User: The target is acyl-CoA thioester hydrolase from Geodermatophilus: MLGLLEDARLAMAAPGAGIILARLEIDYLRQVHYRVSEHLTVSSTITRLGRSSIGMRQDLTQDGELALRADMVLVAFDYAADATSPLTEQQRAHWSQWLVG

The starting antibody Fv, numbered sequentially along each chain, is: VH: QVQLQQSGPELEKPGASVKISCKASGYISTRDDFNWVKQSHGKSLEWIGLIVLGSGETSYNQKFRGKATLTVDKSSSTAYMDLLSLTSEDSAVYFCARTNFLEMDDGYWGSGTPVTVSS VL: DIELTQSPAIMSASPGEKVTMTCSASSSVLLLHWYQQKSGTSPKRWIYDVDMLVSGVPGRFSGSGSGNSYSLTISSVEAEDDATYYCQQVGPRLFTFGSGTKVEIK

Predicted complex (target, then binder):
Amino acid sequence: MLGLLEDARLAMAAPGAGIILARLEIDYLRQVHYRVSEHLTVSSTITRLGRSSIGMRQDLTQDGELALRADMVLVAFDYAADATSPLTEQQRAHWSQWLVG
Amino acid sequence: QVQLQQSGPELEKPGASVKISCKASGYISTRDDFNWVKQSHGKSLEWIGLIVLGSGETSYNQKFRGKATLTVDKSSSTAYMDLLSLTSEDSAVYFCARTNFLEMDDGYWGSGTPVTVSS
Amino acid sequence: DIELTQSPAIMSASPGEKVTMTCSASSSVLLLHWYQQKSGTSPKRWIYDVDMLVSGVPGRFSGSGSGNSYSLTISSVEAEDDATYYCQQVGPRLFTFGSGTKVEIK
């Protein structure tokens, strides 16, 4: 299950951007079952944009029922400088497309 | 408006244990952290640890492992800290602070619980 | 463990003066916050994520820095700024407070 959430985050990431998972909290609301004809949906939203930090919620639904809710903080990171970095205007615009109120 | 009500001052003898509480009034989220912070007289702040309201998961400063135990009662939105085997070095004001890691500009602190351990 | 060393430990300033204090980390930090604590009261988060002011914090306050070195600046101090200021690092496993800078307003 966590791999599915990570795959969805990677699909949202801009090329070349460094992101570190700084905090993760998960509610396991329903047991998720693997079945041949099942529909699993990951929905990802940005709940907050800070200087270098990104608040994100990921919900996993199975057959229209919320099964798992993850809330997290991601931090923009410059691996060359080995330090957190401010979100660029381009990165901020990119993440803002999933921003909810 | 959220407020944190901490239990009153404690006067204890060496070797005793004490349990102090921090009750949140107002709305509270399962993502809220209850942090505990020690401040000895005239000294800096020391982070003891946190407990997440919803999951009950804890994280401790290594210095306080075996000294402090954090628990939470979800139904009353009350966090507890047990201090064990008290010595005079445990004399301090102990603060609780409620934060939500998703709302970094949001946080509420209790007024602190003084603990005095007499020699 | 990450140590946060603040400088100076104590400083005096007159109203209207610019004040700058530093927070040096023993290794890189992920998130850095600042707290203000007035005498006899509990601390309050003042600046979060290096340079973001908490709602209600006066605009004369600013934060800066990256990697191992961070600063809090008050562009023109006022009497109400008499307090101790603490930096805090927040990592995945451990939080740490800095040693503190006490600002005394004459």

Advisor: All structures and binding outcomes here are computed predictions, not measurements.

User: Classify the effect of VL Pro92Asn on affinity: enhancing, neutral, or detrimental?

Advisor: Enhancing, as predicted, so it becomes the current lead. In CDR-L3, proline only grazes target Ala22, while asparagine rests against target Arg23. Neighboring VL Arg93 gains a salt bridge to target Glu25, despite also meeting the like-charged Arg23. Removing proline may let the loop settle closer.

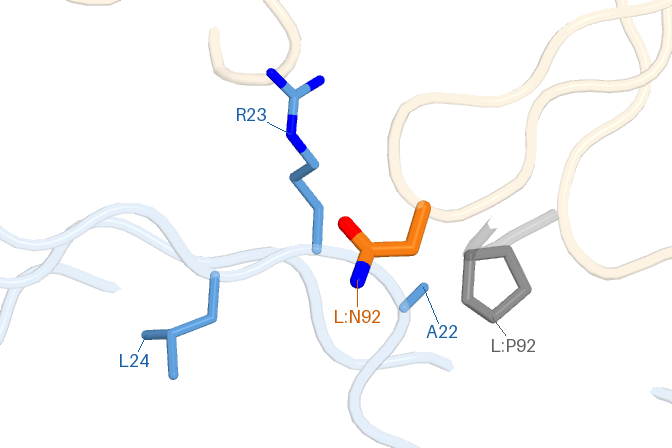
VL Pro92Asn, old side chain gray and new orange, with target Ala22, Arg23 and Leu24 in blue. Each close-up shows one of several predicted models, with close polar atoms joined by dashes; only those that persist from model to model count as bonds in the text.

User: Would VL Asp49Leu be a step backward?

Advisor: Yes, predicted binding worsens sharply. This CDR-L2 aspartate hydrogen-bonds to the backbone of target Arg51, Ser52 and Ser53, and to the Ser53 side chain. Leucine's side chain cannot do this, which probably explains why no reliable binding mode emerges.

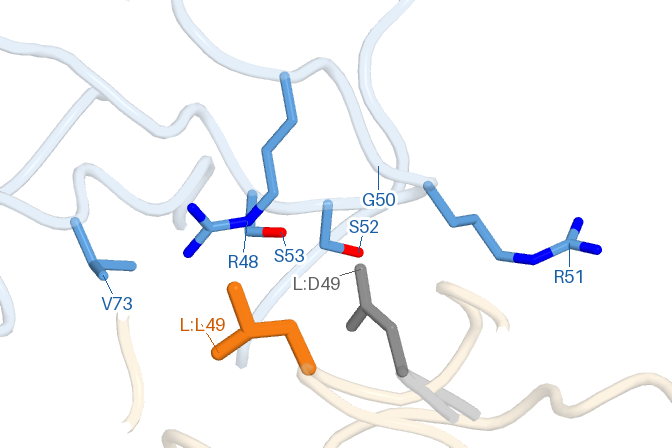
VL Asp49Leu beside target Arg51, Ser52 and Ser53.

User: Quick check on VH Thr30His + VH Phe101Leu + VL Val50Arg: gain, loss, or wash?

Advisor: A predicted loss. In CDR-H3, Phe101 spans target Arg23, Glu25, Asp71, Met72 and Val73, whereas leucine reaches only Arg23. VH His30 and VL Arg50 add hydrogen bonds to target Asp27 and Thr84, respectively, but Arg50 approaches target Arg51. Lost packing and charge repulsion may outweigh those bonds.

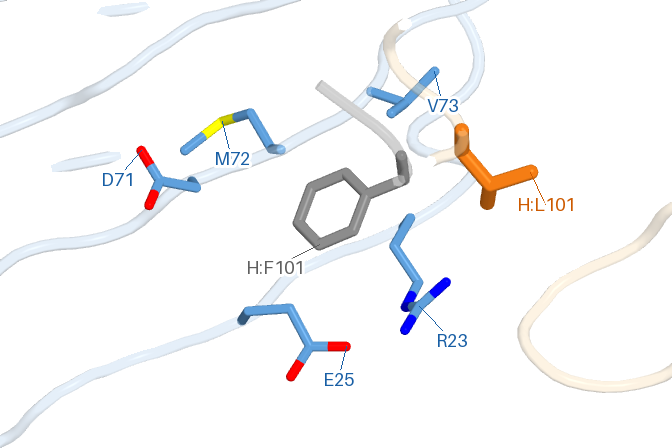
VH Phe101Leu with target Arg23, Glu25, Asp71, Met72 and Val73.

User: Would VH Leu102Lys + VL Leu31Gln hurt how the binder sticks?

Advisor: Yes, it's predicted to hurt badly. VH Leu102 lies against target Asp71, and VL Leu31 against target Val75. With both made polar, the binder cannot be placed confidently, and either substitution could be responsible.

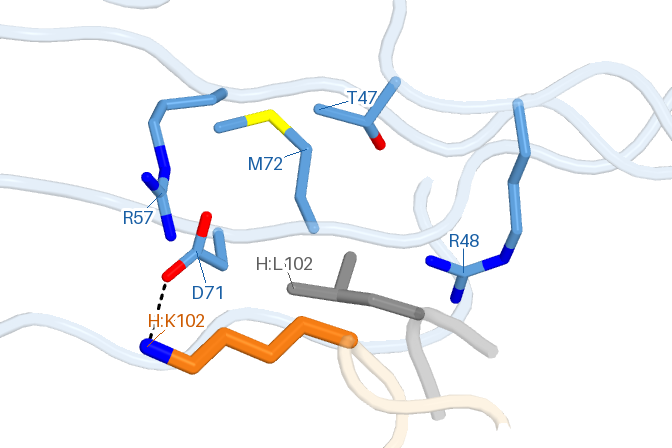
VH Leu102Lys near target Thr47, Arg48 and Asp71.

User: How would VL Ser28Ala change engagement with the target?

Advisor: It leaves modelled engagement about unchanged, and the lead keeps serine. Alanine gives up a CDR-L1 hydrogen bond to the backbone of target Asp82, suggesting that bond contributes little.

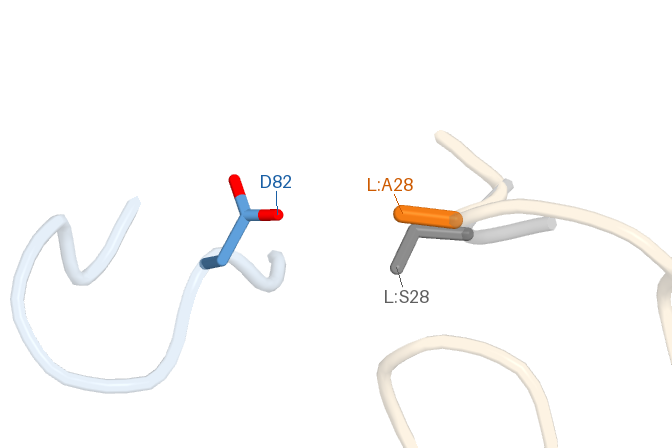
VL Ser28Ala beside target Asp82.

User: Is VH Leu102Met + VL Tyr48Arg + VL Arg93Pro enhancing, neutral, or detrimental?

Advisor: Strongly detrimental in the prediction, with no dependable bound structure. Proline cannot keep VL Arg93's salt bridge to target Glu25, and arginine at VL 48 might repel target Arg48. Neither effect is separable from replacing VH Leu102 against target Asp71.

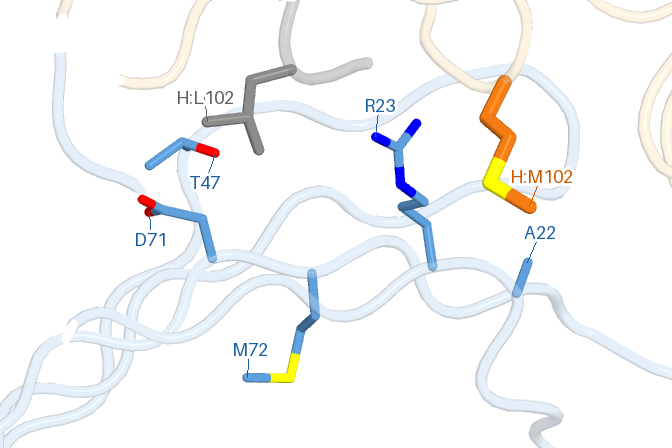
VH Leu102Met, overlaid on the earlier design's pose, with target Thr47, Asp71 and Met72.

User: Would VH Asp33Gly + VL Tyr48Ala set the binder back?

Advisor: Yes, computed binding is far worse. CDR-H1 loses Asp33's salt bridge to target Arg23, and the VL framework loses Tyr48's light touch on target Arg48. The bridge looks the greater loss, though this round does not isolate it.

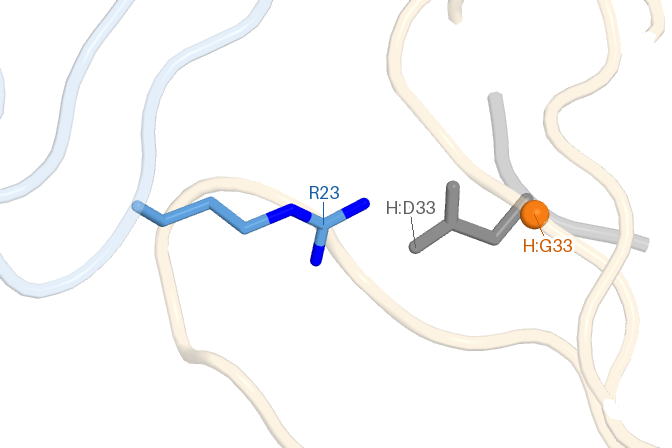
VH Asp33Gly beside target Arg23.

User: VH Asp105Tyr + VL Val50Tyr + VL Asn92Tyr: gain, loss, or wash?

Advisor: A loss, by prediction. VL Tyr92 lies along target Ala22, Arg23 and Leu24, hydrogen-bonding to the Leu24 backbone. However, VH 105 loses its salt bridge to target Arg48, and VL 50 loosens against target Arg51, which may cost more.

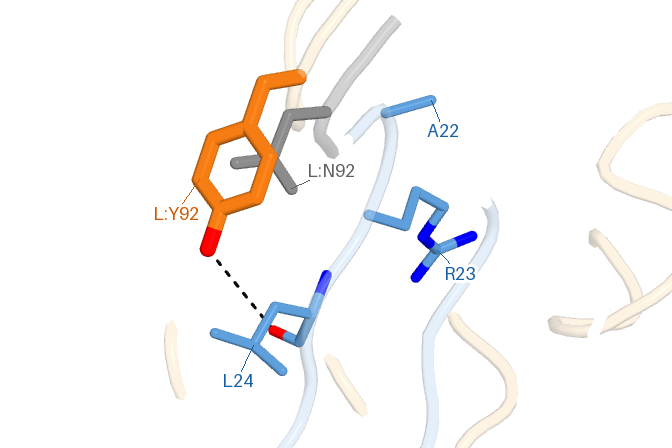
VL Asn92Tyr with target Ala22, Arg23 and Leu24.

User: Would VH Asp33Trp + VH Met104Tyr + VL Arg93Trp hurt binding?

Advisor: Yes, it's expected to hurt severely, leaving no trustworthy placement. Bulky aromatics replace the salt-bridge partners of target Arg23 and Glu25, along with the methionine against target Val73. Lost charge pairing and crowding are both plausible causes.

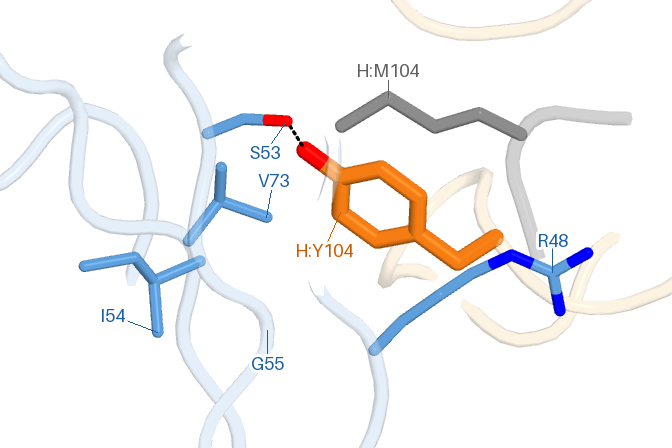
VH Met104Tyr near target Arg48, Ser53 and Val73.

User: How would VL Asp51Gly change engagement?

Advisor: Predicted engagement stays about level, so the lead stands. The salt bridge to target Arg51 disappears, but VL Met52 now leans on that arginine, perhaps compensating.

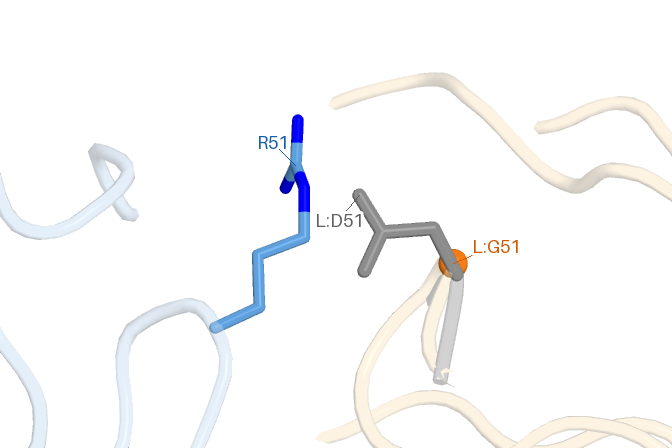
VL Asp51Gly beside target Arg51.

User: Classify VH Val52Ile + VH Asp105Glu: enhancing, neutral, or detrimental?

Advisor: Enhancing in the prediction, and both join the current lead. Isoleucine in CDR-H2 skims target Arg23 and Glu25 as valine does, and glutamate keeps the bridge to target Arg48. Elsewhere, VH Leu102 reaches target Gly55, VL Met52 reaches target Gly50, and VH Met104 trades target Val73 for Ser53. These shifts don't clearly explain the gain.

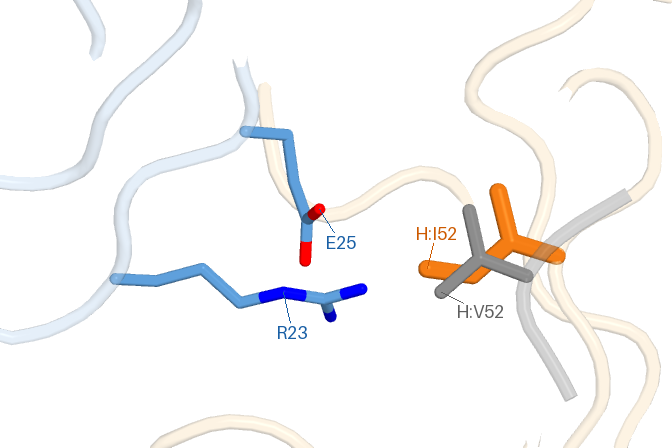
VH Val52Ile near target Arg23 and Glu25.

User: Would VH Arg31Tyr be a step backward?

Advisor: Yes, a large one for predicted binding. This CDR-H1 arginine forms salt bridges with target Asp27 and Asp71. Tyrosine still packs there and hydrogen-bonds to the target backbone, so the missing positive charge is the likely cause.

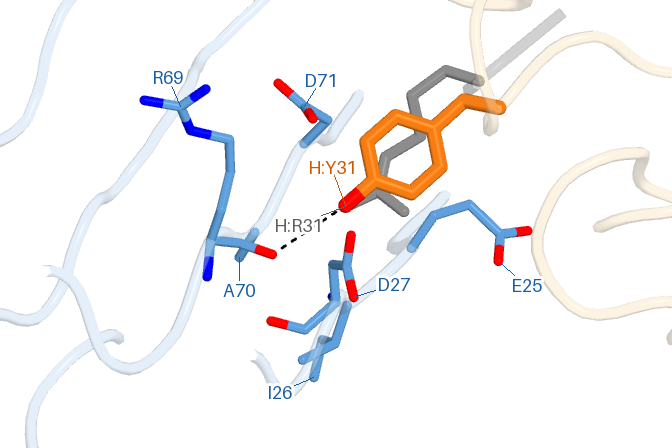
VH Arg31Tyr with target Glu25, Asp27, Arg69 and Asp71.

User: Quick check on VH Leu102Thr + VH Glu103Asp + VL Ser28Lys: gain, loss, or wash?

Advisor: A predicted gain, and all three enter the current lead. VH Thr102 keeps leucine's contacts and adds target Met72. Where glutamate only brushes target Arg48, VH Asp103 forms a salt bridge and also meets target Thr47. VL Lys28 retains the backbone bond to target Asp82 and adds a salt bridge. Better charge pairing may outweigh hydrogen bonds lost elsewhere, but no substitution earns sole credit.

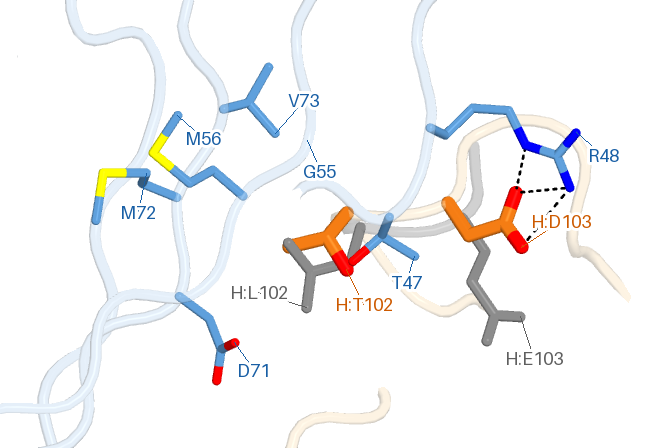
VH Leu102Thr + VH Glu103Asp with target Thr47, Arg48, Gly55, Asp71 and Met72.

User: Would VL Asp51Ser hurt how the binder sticks?

Advisor: No, little effect is predicted, and the lead keeps aspartate. Like glycine, serine gives up the salt bridge to target Arg51, again suggesting it is dispensable.

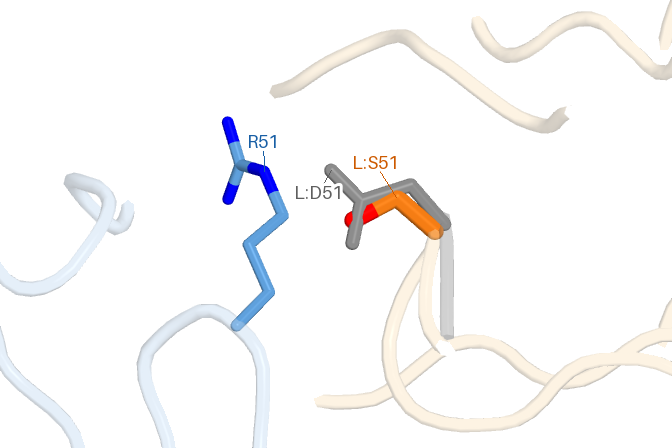
VL Asp51Ser beside target Arg51.

User: How would VH Phe101Tyr + VL Asp51Ser change engagement?

Advisor: It greatly weakens modelled engagement. The serine alone is neutral, which points to tyrosine. Its ring keeps target Arg23, Glu25 and Asp71 but loses Met72 and Val73, perhaps because the added hydroxyl fits poorly and displaces it.

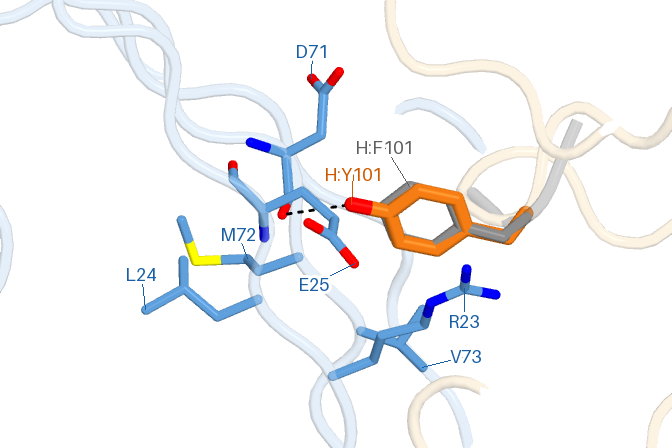
VH Phe101Tyr with target Arg23, Glu25, Asp71, Met72 and Val73.

User: Is VL Val50Ala enhancing, neutral, or detrimental?

Advisor: Neutral, as computed, so valine stays. Alanine makes less contact with target Arg51, while VL Leu30 reaches target Thr84 and VL Asp49 adds a hydrogen bond to target Ser52, possibly balancing the loss.

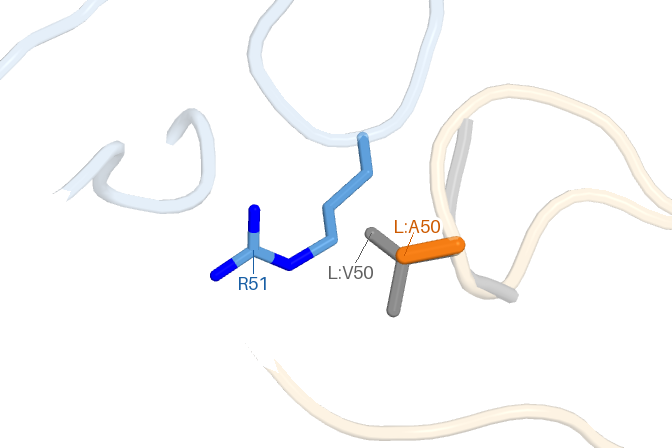
VL Val50Ala beside target Arg51.

User: Would VH Asp106Glu be a step backward?

Advisor: No, the prediction is more like standing still, and the lead is unchanged. Neither side chain at this CDR-H3 position makes lasting contact with the target.

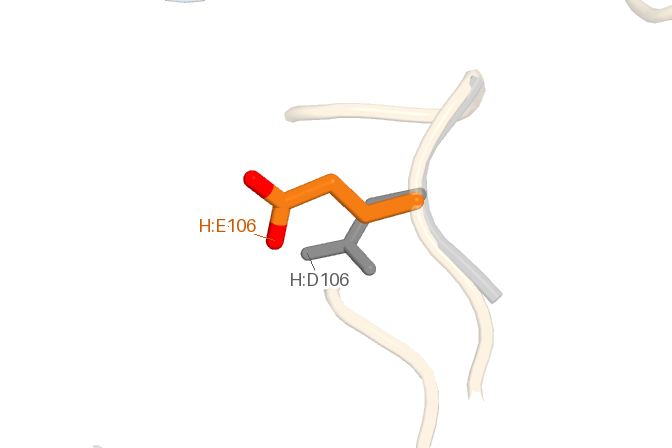
VH Asp106Glu, with no target residue close enough to draw.

User: Which design comes out best overall?

Advisor: The current lead, predicted to bind far better than the start, with a confidently modelled interface. It carries VH Val52Ile + VH Leu102Thr + VH Glu103Asp + VH Asp105Glu + VL Ser28Lys + VL Pro92Asn.

Its sequence is: VH: QVQLQQSGPELEKPGASVKISCKASGYISTRDDFNWVKQSHGKSLEWIGLIILGSGETSYNQKFRGKATLTVDKSSSTAYMDLLSLTSEDSAVYFCARTNFTDMEDGYWGSGTPVTVSS VL: DIELTQSPAIMSASPGEKVTMTCSASSKVLLLHWYQQKSGTSPKRWIYDVDMLVSGVPGRFSGSGSGNSYSLTISSVEAEDDATYYCQQVGNRLFTFGSGTKVEIK

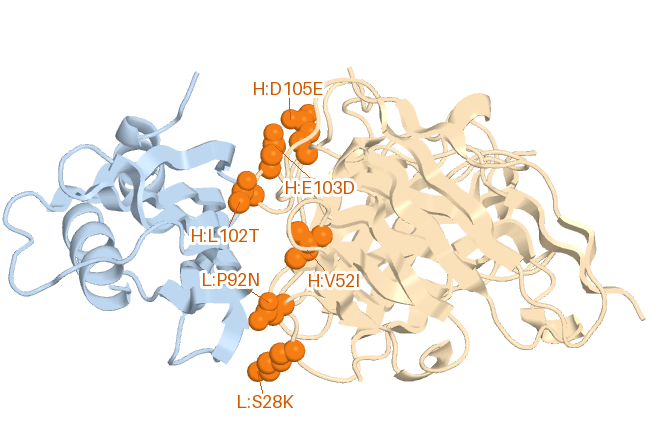
The final complex, target pale blue and binder pale orange, with side chains that differ from the start as orange spheres.

User: What does this target want from a binder?

Advisor: The predictions favor locally matched charges around a snug aromatic contact on the target's strands. The clearest preferences are arginine at VH 31 for target Asp27 and Asp71, phenylalanine at VH 101 reaching target Met72 and Val73, and aspartate at VL 49 for the backbone of target residues 51 to 53. Asparagine beats proline at VL 92, possibly by helping VL Arg93 reach target Glu25.

Combined substitutions suggest, less firmly, acids at VH 33 for target Arg23 and at VH 103 and 105 for target Arg48, plus threonine at VH 102 and lysine at VL 28 for target Asp82. VL 50 and 51 tolerate smaller residues, so not every salt bridge or packing contact matters.

The predictions disfavor removing the charges at VH 31 or VL 49 and adding a hydroxyl at VH 101. More tentatively, they warn against placing new arginines beside target Arg48 or Arg51, or trading several interface residues for bulky aromatics at the expense of charge pairs.